Minibinder designs against a Chloroflexota SH3 domain-containing protein

The target is an SH3 domain-containing protein from Chloroflexota: MTSNNEKPNADDLINVNNTVILTNLPEGQKVKLRDGSVAEVTANPRDGGWIFIKFIESPDDPSLVGTEDMAFAADVVGLVD

The starting binder is: SLSAREIFIIMMKIYIENIGDEEKAYEKMKEELGLSEKELKRLYEKFKKMVAFKLSKYGEGEPTKEVLRDILTFYEERYKELNNQ

Predicted starting complex, target first:
Amino acid sequence: MTSNNEKPNADDLINVNNTVILTNLPEGQKVKLRDGSVAEVTANPRDGGWIFIKFIESPDDPSLVGTEDMAFAADVVGLVD
Amino acid sequence: SLSAREIFIIMMKIYIENIGDEEKAYEKMKEELGLSEKELKRLYEKFKKMVAFKLSKYGEGEPTKEVLRDILTFYEERYKELNNQ
Repeated sequence: MTSNNEKPNADDLINVNNTVILTNLPEGQKVKLRDGSVAEVTANPRDGGWIFIKFIESPDDPSLVGTEDMAFAADVVGLVD
Repeated sequence: SLSAREIFIIMMKIYIENIGDEEKAYEKMKEELGLSEKELKRLYEKFKKMVAFKLSKYGEGEPTKEVLRDILTFYEERYKELNNQ
């Protein structure tokens, strides 16, 4: 169980224009959103357009922290950690 | 309480049942989801964008019940796979 496995390769998660590719993001991956929020992927339908997230940081609206949401691909601007 | 995945599934079912009447669909979502008005409005706007994104992949200008049911089935299957423990 210690040789766990399926860390996604950065090349699988970012295209040649440094755009995040949603399709292969694993659950638990942290992402940066366009509004400055940081969120964690809670589910990925793998359609390349949407992910389900939980907010970890949200400077413009701290009440979102700990809540879940849906994020559109255009709103995801980077990977965190 | 309900996860965002569960909220999305409920919204999709209600939307399909009330195709063509978004005001009626929204009122049903308000009754069934138990969310604050602020959170419901925010999630509903994202739900509509997600539906529009999926519809663009079907090449259709307007939603039909069958296309929306295919979308719902896709997400329900993904939800079952994620919860399969």

All structures and effects described here are computed predictions, not experimental measurements.

1. R78->V replaces an arginine in binder helix 4 that rests against target P45 and R46 and hydrogen-bonds to the P45 backbone. The result is a predicted gain over the start, and this design becomes the running best. Valine touches only P45, and binder K54 loses its salt bridge to target D47. Removing a positive charge from beside R46 probably outweighs the lost polar contacts.

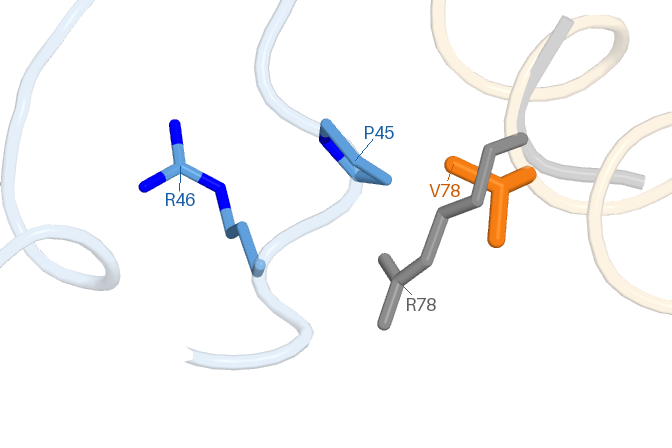
R78->V near target P45 and R46, with the old side chain in gray, the new one in orange and target residues in blue. Throughout, dashed lines are the polar contacts of just the one model drawn; a bond that most other predictions lack is treated as absent in the text.

2. M50->K changes a helix 3 methionine that lies against target W50, F52 and M70. A large loss is predicted, so M50 stays. The binder can no longer be placed reliably on the target, probably because burying a charge in this nonpolar patch is costly.

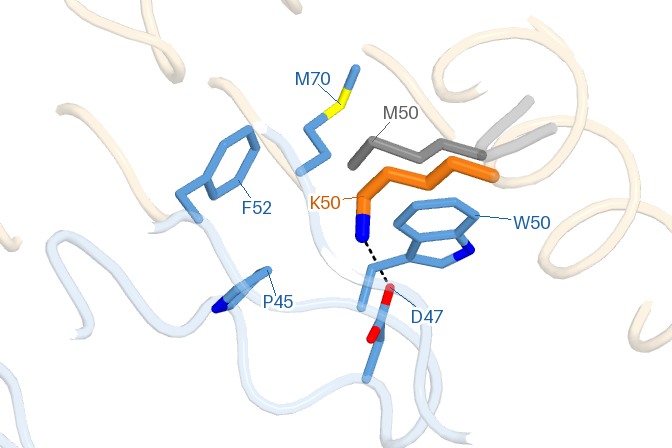
M50->K with target P45, D47, W50, F52 and M70.

3. M50->L puts leucine at the same position, facing target W50, F52 and M70. It is predicted to destabilize the complex and is dropped. Leucine reaches only W50, and new contacts elsewhere do not compensate. The patch appears to need the length and flexibility of methionine as well as its nonpolar character.

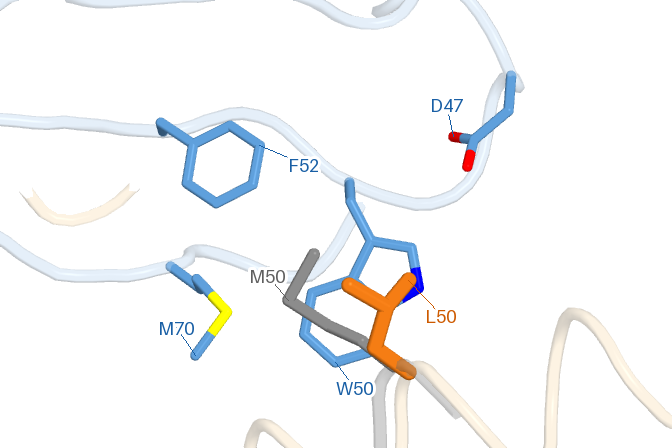
M50->L with target D47, W50, F52 and M70.

4. R5->M and K46->L are made together. Binder R5, in helix 1, touches target A43 and F52. Binder K46, in helix 3, lies along target W50 and M70, forms a salt bridge with D69 and hydrogen-bonds to the M70 backbone. The pair gives a large predicted loss and is discarded. No dependable binding arrangement emerges. Leucine cannot make either polar contact of lysine, which is a plausible cause, but the two replacements cannot be judged separately.

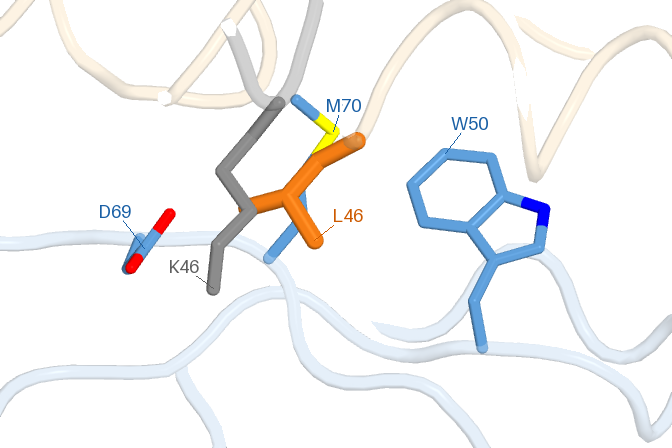
K46->L with target W50, D69 and M70.

5. R42->I replaces a helix 3 arginine that forms a salt bridge with target D69. This is predicted to destabilize the complex greatly, and R42 is retained. Where the binder sits becomes uncertain. Isoleucine offers the aspartate no opposite charge, which likely accounts for the loss.

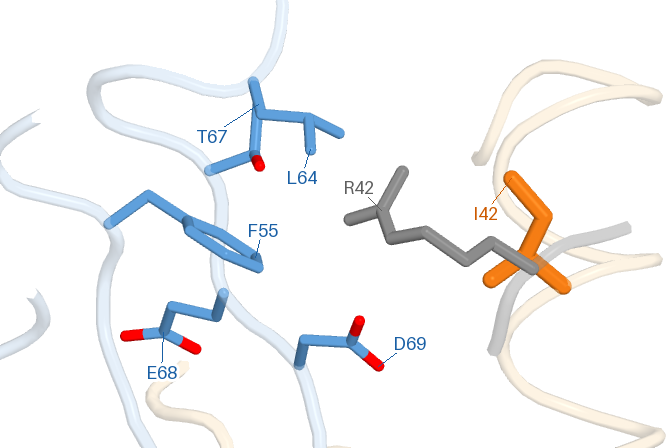
R42->I with target F55, L64, T67, E68 and D69.

6. F8->L and K49->E alter a helix 1 phenylalanine touching target F52 and a helix 3 lysine touching target W50. The design shows a predicted loss and is set aside. L8 contacts W50 instead of F52, while E49 only grazes target F72. Binder M50 also leaves F52, and binder F53 leaves W50. Poorer coverage of these aromatic rings may be responsible, though either replacement could cause it.

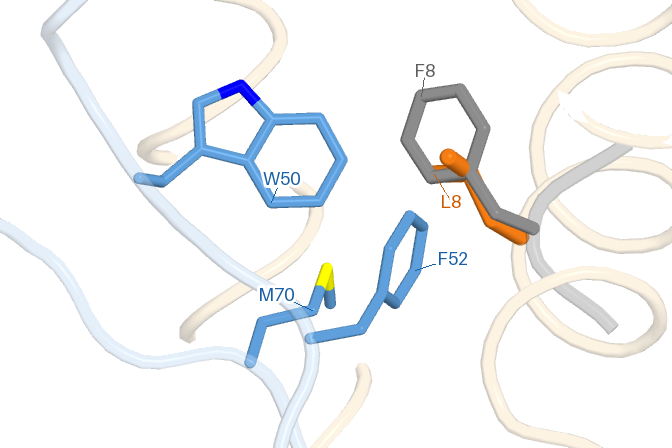
F8->L with target W50, F52 and M70.

7. R5->F changes the helix 1 arginine lying against target A43 and F52. It is predicted to stabilize the complex and joins V78 in the running best. Phenylalanine keeps both partners, and its ring probably suits these nonpolar residues better than a charged side chain does. Among other shifts, binder F8 gains target M70 and binder L82 gains target A43, while binder M50 loses F52.

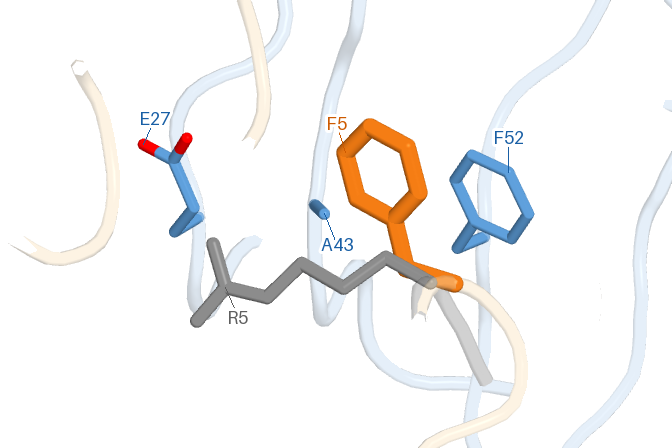
R5->F with target E27, A43 and F52.

8. E39->N and R42->Q both fall in helix 3. Binder E39 has no lasting contact with the target, whereas R42 touches target L64 and pairs with D69. The predicted loss is large, and neither replacement is kept. Neither new side chain holds a target contact, and binder L43 comes away from D69. In light of design 5, the missing salt bridge is the likelier cause, although N39 may contribute.

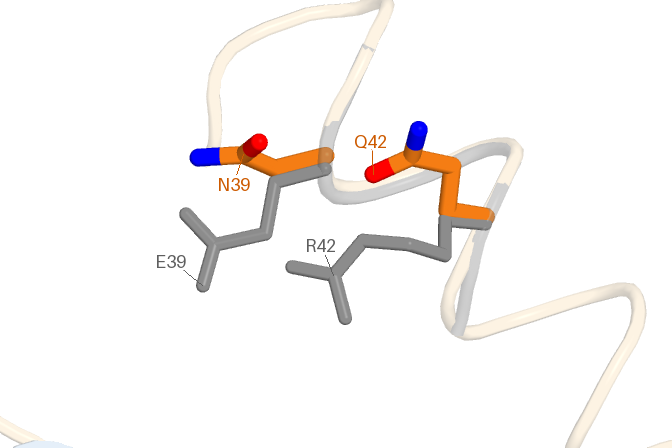
R42->Q and E39->N, with the old binder laid onto the new pose.

9. F5->E and Y75->A act on different helices. Binder F5 sits against target A43 and F52, and Y75, in helix 4, touches target P45 and hydrogen-bonds to D47. Together they are predicted to destabilize the complex severely, leaving the running best as it is. The model finds no trustworthy placement for the binder. A carboxylate at a nonpolar site and the removal of the tyrosine ring and hydroxyl could each do harm.

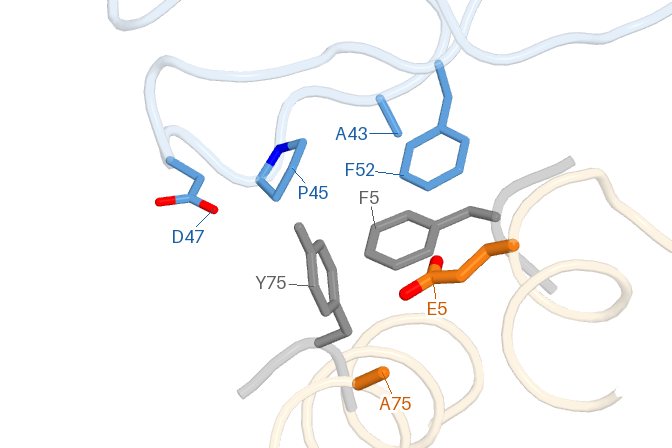
F5->E and Y75->A with target A43, P45, D47 and F52.

10. K46->Y and K54->A replace two helix 3 lysines. K46 pairs with target D69, touches target M70 and hydrogen-bonds to its backbone, while K54 pairs with target D47. A large predicted loss follows, so both lysines remain. The bound arrangement is too uncertain to read contacts from. Position 46 is the stronger suspect, since design 1 improves while losing the K54 salt bridge, but neither replacement is tested alone.

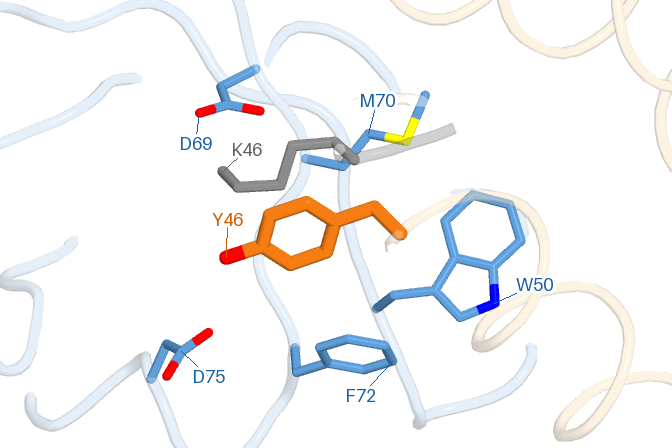
K46->Y with target W50, D69, M70, F72 and D75.

11. V78->P exchanges the helix 4 valine that contacts target P45. The prediction is a loss, and valine stays. Proline makes no consistent target contact, and nearby binder L82 loses target A43. Lacking a backbone amide hydrogen, proline may distort this part of the helix.

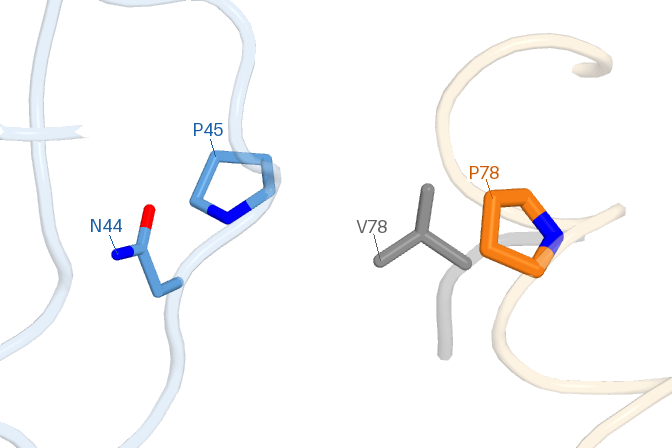
V78->P with target N44 and P45.

12. Y75->N replaces the helix 4 tyrosine that leans on target P45 and hydrogen-bonds to D47. The design is predicted to destabilize the complex and is not carried forward. Asparagine just brushes target P45 and W50, and binder V78 also loses P45. Although it can form hydrogen bonds, asparagine seems too short to reach D47 or cover the proline ring.

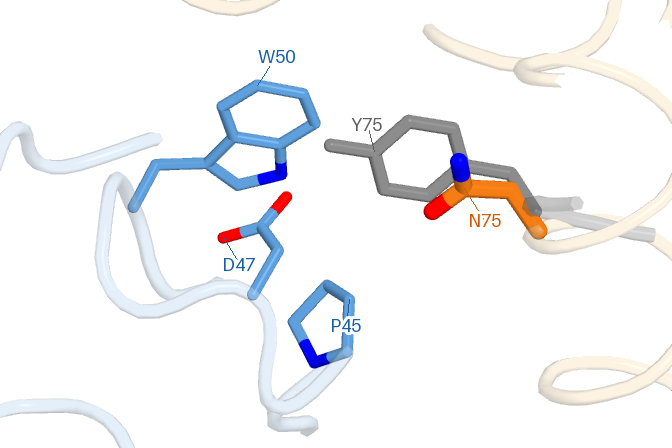
Y75->N with target P45, D47 and W50.

13. L55->A and S56->A change neighboring helix 3 residues, neither in regular contact with the target. The outcome is a large predicted gain, and both enter the running best. The alanines make no regular contact either, but binder M50, F53 and F74 pick up target F52, W50 and P45, respectively. Binder F8 loses target M70, and the K54 salt bridge opens. Alanine favors helices, so the pair may steady or reposition helix 3. The contacts do not establish this or show which replacement matters more.

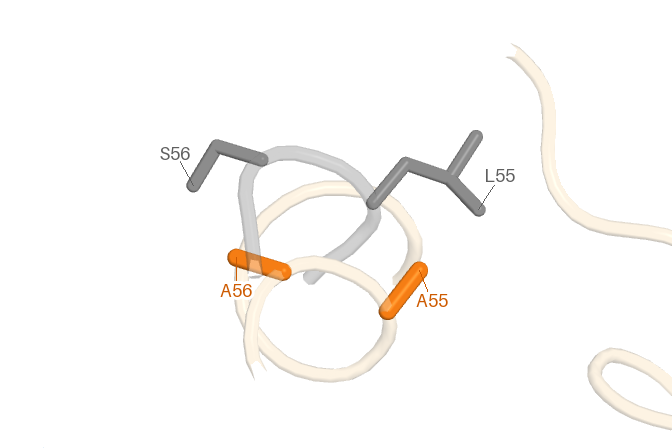
L55->A and S56->A on the binder.

14. M50->F and F53->I are combined in helix 3. Binder M50 touches target W50, F52 and M70, and F53 covers target D47, G49, W50 and F72. The combination is predicted to destabilize the complex strongly and is rejected. F50 meets W50 and F72 but misses F52 and M70, and I53 keeps only F72. A rigid ring may not fit where methionine does, and isoleucine may be too small to cover the target loop. Their separate shares of the loss are unknown.

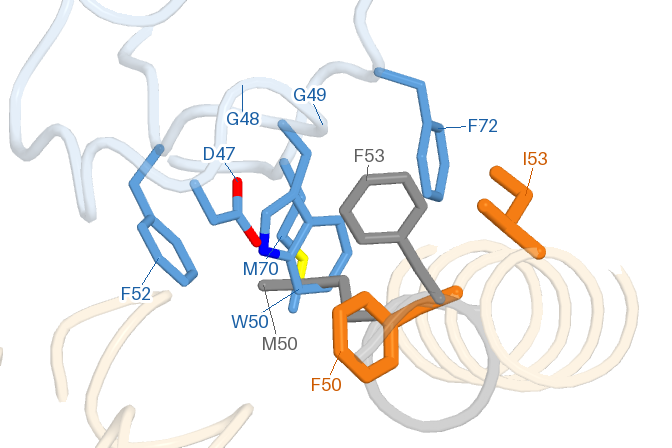
F53->I and M50->F with target D47, G49, W50, F52, M70 and F72.

15. R42->A shortens the helix 3 arginine that lies along target L64 and forms a salt bridge with D69. This brings a large predicted loss, and the running best stands. Alanine has no persistent partner, and binder K46 and K49 both lose target W50. As with isoleucine and glutamine, the likely problem is the absence of a long, positive side chain that reaches D69.

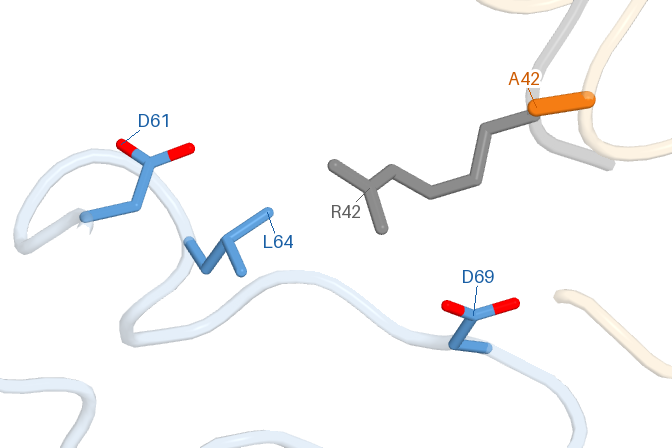
R42->A with target D61, L64 and D69.

16. L82->F enlarges a helix 4 leucine that touches target A43. The replacement is predicted to destabilize the complex considerably, so leucine is kept. Phenylalanine retains A43 and adds target E27, but binder L43, K49 and M50 lose target M70, W50 and F52, respectively. The bulkier ring may shift the binder enough to loosen the contacts of helix 3.

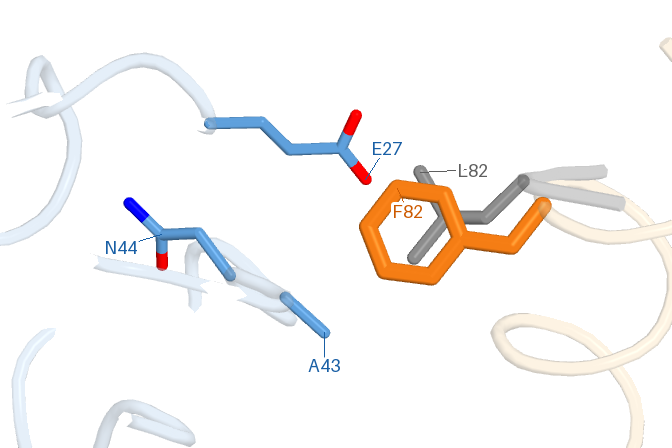
L82->F with target E27, A43 and N44.

The overall best is design 13, a large predicted gain over the start, carrying R5->F, L55->A, S56->A and R78->V: SLSAFEIFIIMMKIYIENIGDEEKAYEKMKEELGLSEKELKRLYEKFKKMVAFKAAKYGEGEPTKEVLRDILTFYEEVYKELNNQ

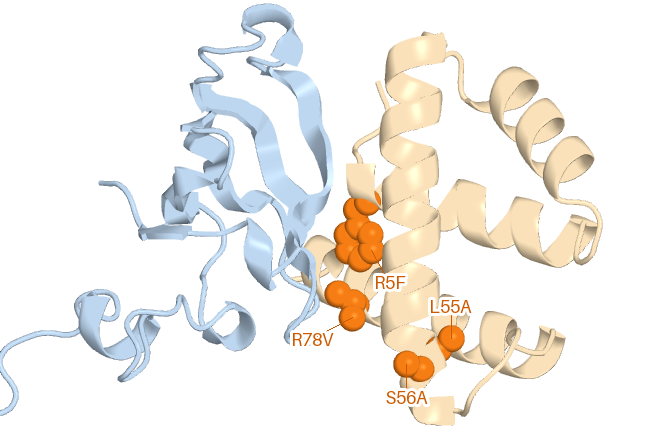
The final complex, with the target in pale blue, the binder in pale orange and side chains that differ from the start as orange spheres.

The predictions favor a binder whose helix 3 combines positive charge with closely fitted nonpolar side chains. Binder R42 and K46 both pair with target D69, and K46 also hydrogen-bonds to the target M70 backbone. The evidence is firmest for R42, as K46 is replaced only alongside other residues. Flexible methionine at binder position 50 spans target W50, F52 and M70, and phenylalanine is preferred to arginine at position 5, beside target A43 and F52. Paired replacements also suggest keeping the rings of binder F8 and F53.

Along helix 4, the predictions favor tyrosine at 75 for target P45 and D47, uncharged valine at 78 beside P45, and leucine at 82 against target A43. Away from the interface, they favor the alanine pair at binder 55 and 56, while the salt bridge from K54 appears dispensable. They argue against neutral residues at binder position 42, a charged or shorter side chain at 50, a short one at 75, proline at 78, extra bulk at 82, and positive charge next to target R46.